# Mutational analysis of a minibinder against a DUF6036 domain-containing protein

The target is a bacterial DUF6036 domain-containing protein.

Target sequence: MPSPVAELLRDLATSLDGLDVEWYVFGAQAAIVHGAARLTADVDVTVLLPPAFSRRSLVEALAQFEPRFGDSHFLEHTRVIPVAHTATGIPVDLVLGGPGLEEAFAARAQRRIVEGVDLPVASAEDIVVMKILATRPKDLEDVAAVLSAQHASFDATYTRHTLVVLEQALGQSDLLPVFDRLWSATGGE

Starting minibinder sequence: MKKYTEEEKEFIGKIASFRKIRQFLDEFRNVPEEDKEELFDKYGRFLDPDFIPSDEVIEEFRR

In silico complex, binder last:
């Protein structure tokens, strides 16, 4: 029997691939794909809607999912759309991405097999960037695991460059030192 | 007070919102149904796709 998460991911990918929109899985599921060692049912996806494509059309096209929160007015004005997979009850958080950072993540995403389902997954480097930017202890545990698992192929130069840009935007200087500490711990330079 | 171009405001706002959205998603999963509306209020503008911060708000992010 396929797992409940596999059923959810199959329905989600079938629906989103059918809409001809850019999208990708991020968060804990993407971290697991890249080597994080933890169990989760959490599913986070980013969807990049073309200008003429409404939030309402997205929600309606996801017929196997139901909004977990908000009336139609709220759902038309938010960039986070919490839904649940009707058959399994498992929550899915849809984040509406925008130009710039999320477009770059989508362009770098690669189709990967997750629970037997072919879907676009954010790259290892971009997951590390996202998790360092979020600055939570469990995110940093995921980063350490991903860096260890991906050490041979991981593009530290790209990652450092991206973190410098984010530091400049935020007026901070603490993102790159976190990456360098964790990268050095895996034997990286 | 530093002045930012519109392009700078848009970029800084998107990065700040991205950070806040990750924090929001984690909290949203863990609060009871009756508290969810307050959580949307707490994160407020960062959930608005049209949010562009003012010069003053950007300076607050950078403190």
């Amino acid at each position: 029997m396929p797992s409940p998460v596999a059923e959810l991911l199959r329905d989600l990918a079938t629906s989103l691939d059918g809409l001809d929109v850019e999208w990708y899985v991020f968060g804990a599921q993407a971290a697991i794909v890249h080597g994080a060692a933890r169990l989760t049912a959490d599913v986070d996806v980013t969807v990049l809607l073309p200008p003429a494509f409404s939030r309402r059309s997205l929600v309606e096209a996801l017929a196997q999912f139901e909004p977990r929160f908000g009336d139609s007015h709220f759902l038309e004005h938010t960039r986070v759309i919490p839904v649940a997979h009707t058959a399994t009850g498992i929550p899915v958080d849809l984040v509406l991405g925008g130009p710039g950072l999320e477009e770059a993540f989508a362009a770098r995403a690669q189709r990967r097999i997750v629970e037997g389902v072919d879907l676009p997954v954010a790259s290892a480097e971009d997951i590390v960037v996202m998790k360092i930017l979020a600055t939570r202890p469990k995110d940093l545990e995921d980063v350490a695991a991903v860096l260890s698992a991906q050490h041979a192929s991981f593009d530290a130069t790209y990652t450092r460059h991206t973190l410098v840009v984010l530091e400049q935007a935020l007026g901070q200087s603490d993102l790159l030192p976190v990456f360098d500490r964790l990268w050095s711990a895996t034997g990286g330079e | 007070m530093k002045k930012y171009t519109e392009e700078e405001k848009e970029f800084i706002g998107k990065i700040a919102s991205f950070r806040k959205i990750r924090q929001f998603l984690d909290e949203f999963r863990n609060v009871p149904e009756e508290d969810k509306e307050e959580l949307f209020d707490k994160y407020g503008r960062f959930l608005d796709p049209d949010f562009i911060p003012s010069d003053e708000v950007i300076e607050e992010f950078r403190r």

All structures and binding changes described here are computational predictions of each variant's interface, not measurements.

## 1. E33R/F46N

The starting design serves as the first template. E33R/F46N replaces binder Glu33, which grazes target Arg68 and Phe69 from helix 2, and the loop residue Phe46, which grazes target Arg79. For this variant, the interface is predicted to bind far worse. No reliable complex emerges, so the contacts cannot explain the loss or assign it to either mutation.

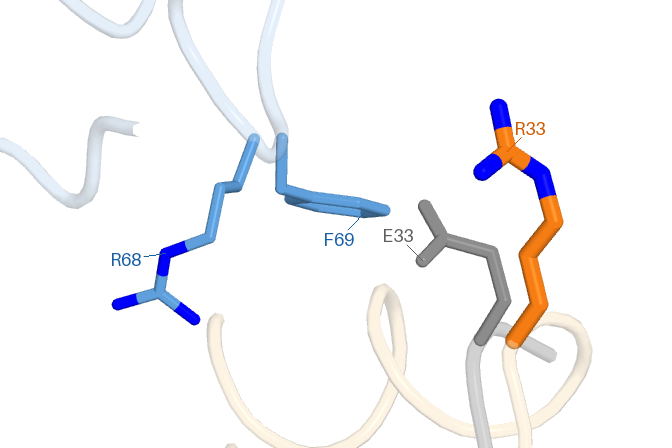
E33R beside target Arg68 and Phe69, with the old side chain in gray, the new one in orange and target residues in blue. The close-ups each come from a single predicted structure, whose polar contacts are dashed; the text follows the consensus of the predictions, so the two can differ.

## 2. I15W/R19M

In binder helix 1, Ile15 rests against target Leu101, Leu166, Ala169 and Leu170. Binder Arg19 lies along target Leu133 and Leu170 and hydrogen-bonds to Gln172 and the Leu133 backbone. With I15W/R19M, the result is a much looser predicted binder than the template, and its placement is uncertain. Tryptophan may crowd the site, and methionine cannot donate arginine's hydrogen bonds, but these effects are not separated.

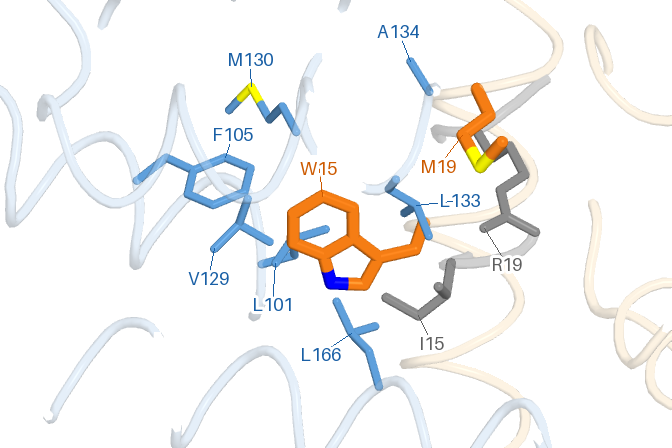
I15W/R19M with target residues including Leu101, Met130, Leu133 and Leu166.

## 3. I21M

I21M changes a helix 1 residue that contacts target Arg79 and Val95. The variant's predicted affinity is maintained, and the template stays. Binder Met21 touches target Val80 and Val95, while binder Ser17 gains a hydrogen bond to target Arg79. One hydrophobic side chain apparently substitutes for another.

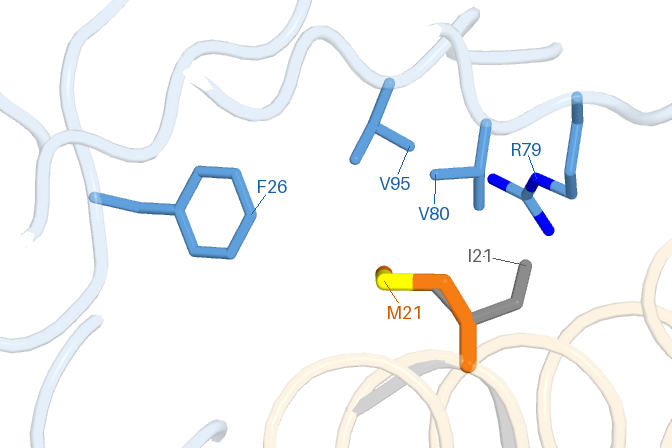
I21M among target Phe26, Arg79, Val80 and Val95.

## 4. L47Y

L47Y alters a binder loop residue whose backbone hydrogen-bonds to that of target Arg79. The modelled interface binds far worse, and no dependable binding geometry is found. Tyrosine retains the same backbone groups, so its larger, rigid side chain may be displacing the loop.

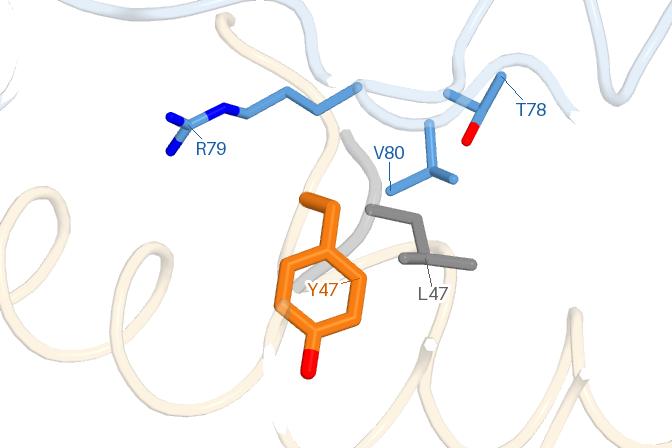
L47Y alongside target Thr78, Arg79 and Val80.

## 5. P49D

Binder Pro49, in the same loop, leans on target Thr78 and Arg79. P49D yields a binder predicted to be about as tight as the template, and it is not retained. Asp49 keeps contact with target Arg79, adding a salt bridge to target Arg55 and a backbone hydrogen bond to target His77. The cost of desolvating a charge and losing proline's rigidity may offset these additions.

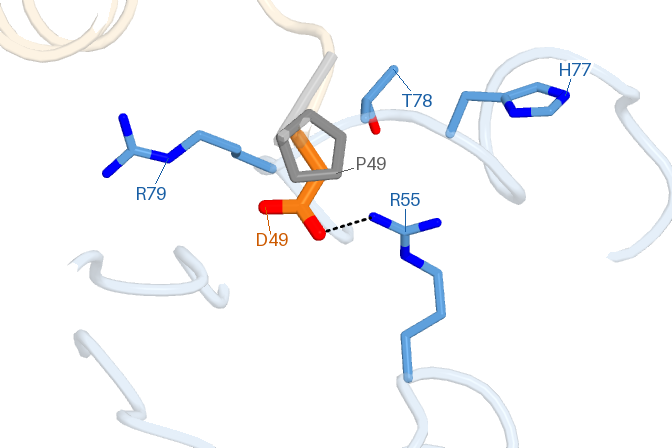
P49D with target Arg55, His77, Thr78 and Arg79.

## 6. E33R/R62K

This step pairs E33R, on the fringe of target Arg68 and Phe69, with R62K in helix 3. Binder Arg62 hydrogen-bonds to the backbone of target Gln168 and Ala169 and touches Leu170 and Gly171. The variant's computed affinity decreases. Binder Lys62 keeps only target Leu170, and Arg33 stays peripheral. Lysine probably matches the carbonyls at this target helix end less well than a broad guanidinium group does, although E33R may contribute.

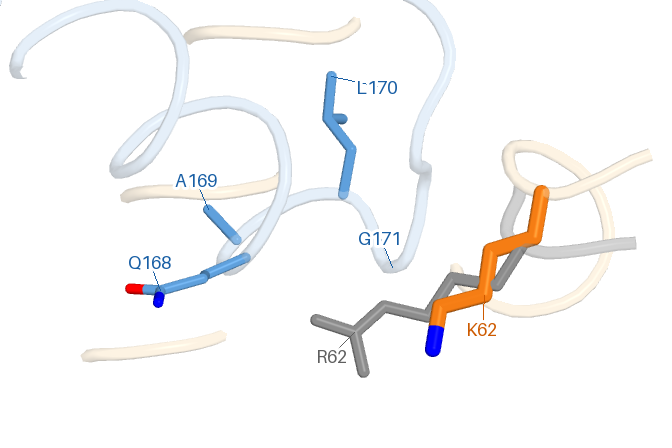
R62K near target Gln168, Ala169, Leu170 and Gly171.

## 7. I21T/K36F

Binder Ile21 contacts target Arg79 and Val95, while binder Lys36, in helix 2, touches target Phe69 and sits near the like-charged Arg68. For I21T/K36F, the interface is predicted to bind better, and this variant becomes the template. Binder Thr21 hydrogen-bonds to target Arg79 while still touching Val95, and binder Phe36 meets target Phe69. The new polar contact, the aromatic pairing and relief of charge repulsion are all plausible causes, and neither mutation can be credited alone.

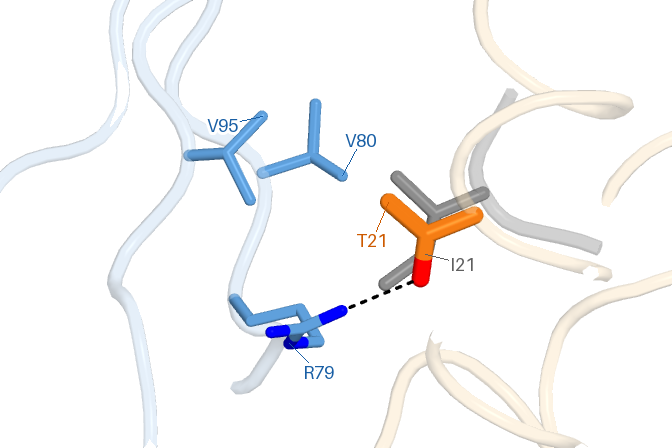
I21T beside target Arg79, Val80 and Val95.

## 8. I15V

I15V shortens binder Ile15, which now lies against target Leu166, Ala169 and Leu170. The resulting binder is expected to be as tight as the template, which is kept. Val15 reaches the same residues, suggesting that isoleucine's extra carbon is dispensable.

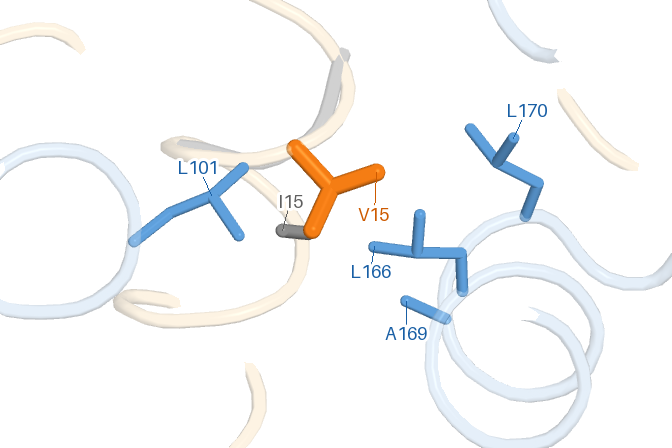
I15V facing target Leu101, Leu166, Ala169 and Leu170.

## 9. I12W

I12W enlarges a helix 1 side chain that sits against target Ala169. Predicted affinity for the target falls. Binder Trp12 contacts target Leu170 instead, and binder Lys14, Ile15 and Arg19 lose packing with target Pro99, Ala169 and Leu133, respectively. Binder Arg22 gains a salt bridge to target Asp139 but also approaches target Lys131 and Arg136. The bulky indole seems to disturb the seating of the helix.

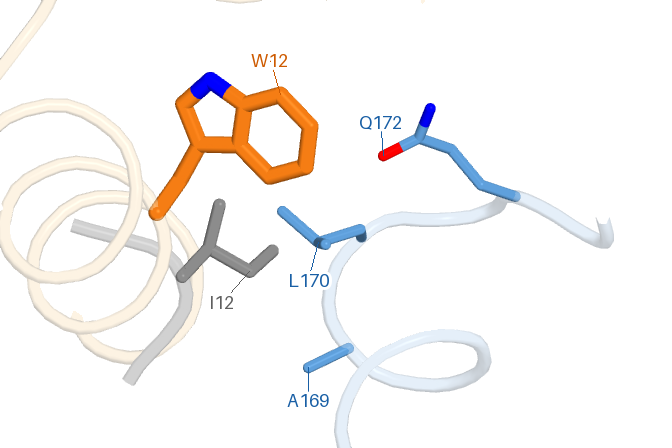
I12W with target Ala169, Leu170 and Gln172.

## 10. A16K

Binder Ala16, in helix 1, only brushes target Leu170. For A16K, the modelled interface binds no differently, and the template is unchanged. Lys16 remains equally marginal, which probably explains why a long, charged side chain is tolerated.

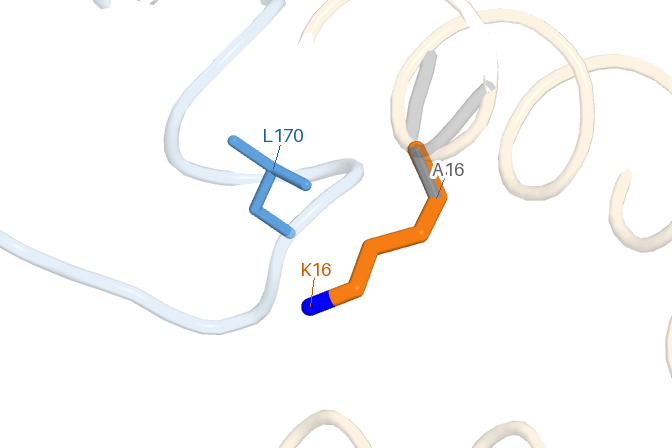
A16K near target Leu170.

## 11. R22L

Binder Arg22, also in helix 1, contacts target Phe26. R22L gives a tighter predicted binder than the template and is carried forward. Leu22 keeps that contact and adds target Met130 and Leu133, while binder Phe24 gains target Phe74. Leucine likely suits this nonpolar patch better, and it removes a positive charge that approaches target Lys131 or Arg136 in several earlier variants.

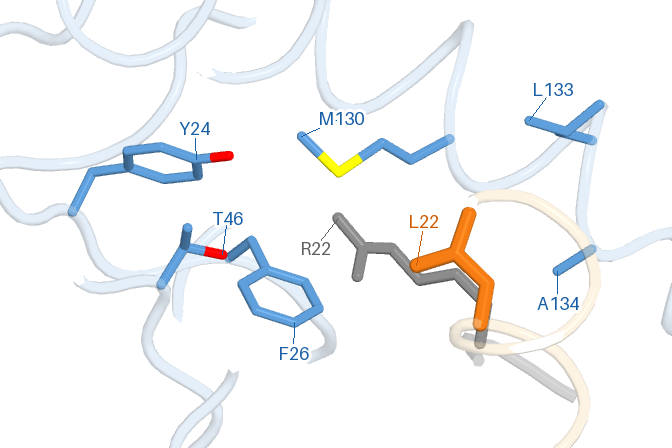
R22L among target residues including Phe26, Met130, Leu133 and Ala134.

## 12. K14Q

K14Q neutralizes a helix 1 residue in glancing contact with target Pro99. Computed affinity is maintained, so the template keeps Lys14. Binder Gln14 sits more fully against target Pro99, while binder Arg62 loses target Leu170, changes that may be minor or may cancel.

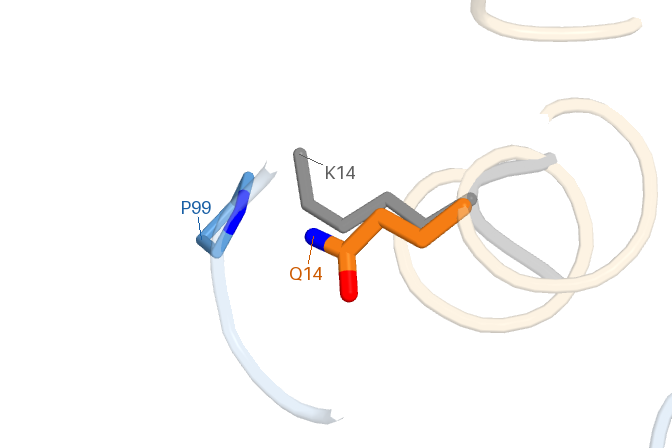
K14Q beside target Pro99.

## 13. K14M/L47A

Binder Lys14 skims target Pro99, whereas binder Leu47 rests on target Thr78 and shares a backbone hydrogen bond with Arg79. For K14M/L47A, the interface is predicted to bind worse. Met14 engages target Pro99, but Ala47 loses the hydrogen bond and hardly reaches the target. Binder Thr21 also loses its bond to target Arg79, and binder Phe24 leaves target Phe74 and Leu75. Although the mutations are not separated, this result and step 4 suggest that a leucine-sized side chain positions the loop.

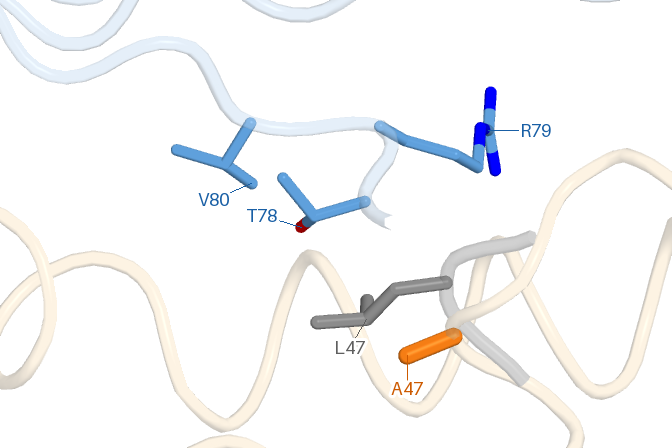
L47A alongside target Thr78, Arg79 and Val80.

## 14. I15Q

I15Q puts a polar amide where binder Ile15 meets target Leu166, Ala169 and Leu170. The resulting binder is modelled to be about as tight as the template and is not adopted. Gln15 preserves these contacts, perhaps through its methylene groups. Given that valine is also tolerated, moderate size may matter more here than strict hydrophobicity.

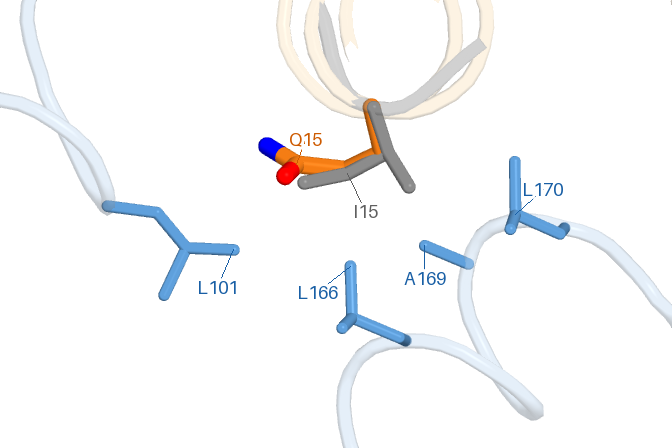
I15Q facing target Leu101, Leu166, Ala169 and Leu170.

## 15. I15V/R29K

I15V, against target Leu166, Ala169 and Leu170, is now combined with R29K in helix 1. Binder Arg29 forms salt bridges with target Asp42, Asp44 and Asp93. The variant's predicted affinity decreases. Val15 holds its contacts, while Lys29 bridges to target Asp44 and Asp93 but no longer to Asp42. Binder Thr21 and Phe24 suffer the same losses as in step 13. Because I15V alone is neutral on an earlier template, R29K is the likelier cause, perhaps because lysine spans the acidic cluster less well.

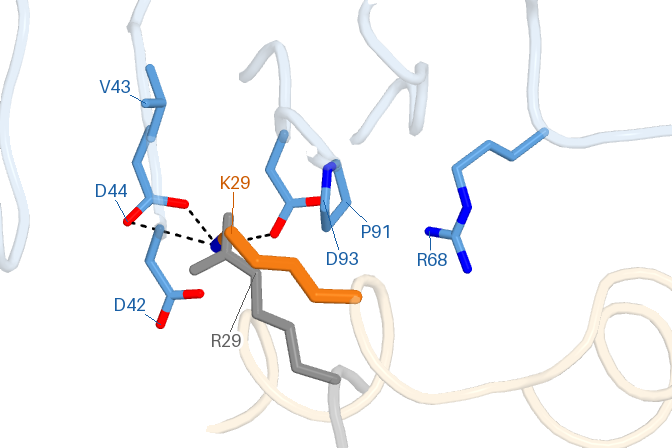
R29K with target residues including Asp42, Asp44, Arg68 and Asp93.

## 16. F24R/R62Q

Binder Phe24, in helix 1, nestles against target Phe74, Leu75 and Val80, and binder Arg62 bonds to the backbone of target Gln168 and Ala169. For F24R/R62Q, the computed interface binds worse. Arg24 finds no stable partner, Gln62 loses the bond to target Gln168, and binder Phe28 separates from target Phe69. Removing an aromatic ring from a hydrophobic patch is probably costly, but either mutation could be responsible.

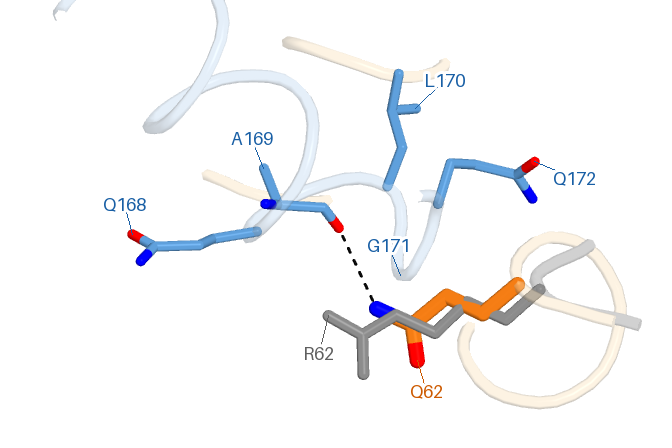
R62Q near target Gln168, Ala169, Leu170, Gly171 and Gln172.

## 17. K14P

K14P places proline in helix 1, where binder Lys14 only just reaches target Pro99. The result is a tighter predicted binder, which becomes the template. Pro14 lies against target Pro99, binder Pro49 shifts from target Thr78 to Arg79, and binder Leu22 loses target Phe26. Glutamine and methionine also reach Pro99, so that contact alone does not explain the gain. Proline usually disrupts helices, but its constrained backbone may favor a local shape that fits here.

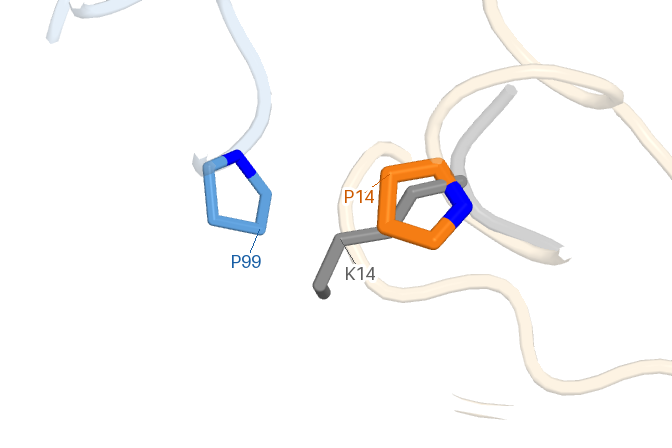
K14P beside target Pro99.

## The final design and the target's preferences

The best design carries K14P/I21T/R22L/K36F and is predicted to bind far better than the starting design.

Final sequence: MKKYTEEEKEFIGPIASFRKTLQFLDEFRNVPEEDFEELFDKYGRFLDPDFIPSDEVIEEFRR

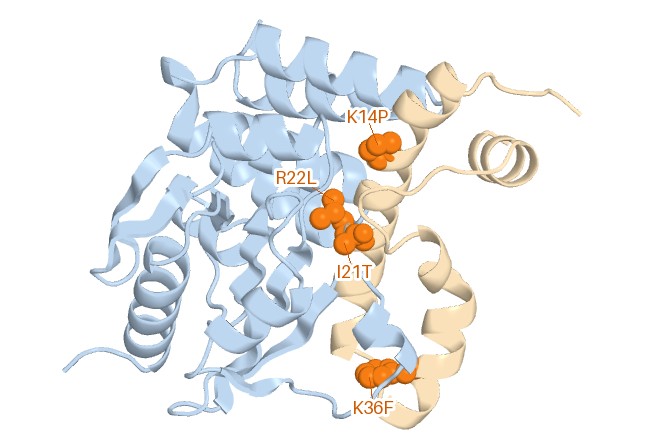
The final complex, with the target in pale blue, the binder in pale orange and the side chains of K14P/I21T/R22L/K36F as orange spheres.

The predictions favor an interface carried mainly by the hydrophobic face of binder helix 1. Phe11, Ile12 and Ile15 cover the target helix around Ala169, Phe18 and Leu22 meet the patch around target Met130, and Phe24, Leu25 and Phe28 cover target Phe69, Phe74 and Val80. Binder positions 11, 18, 25 and 28 are never mutated, so their roles rest on modelled contacts alone. Leucine is favored over arginine at binder position 22, proline over lysine at 14, and Thr21 and Phe36 as a pair, while position 15 accepts valine or glutamine.

Around this face, the models favor arginine at binder position 29, facing the target's aspartates, and at 19 and 62, facing its backbone carbonyls, although this evidence comes from paired mutations. Leucine at binder position 47 appears to support backbone pairing with target Arg79. The predictions argue against tryptophan at 12 and tyrosine at 47 and, less conclusively, against tryptophan at 15, a charge at 24, alanine at 47 and the individual mutations of the unfavorable E33R/F46N pair.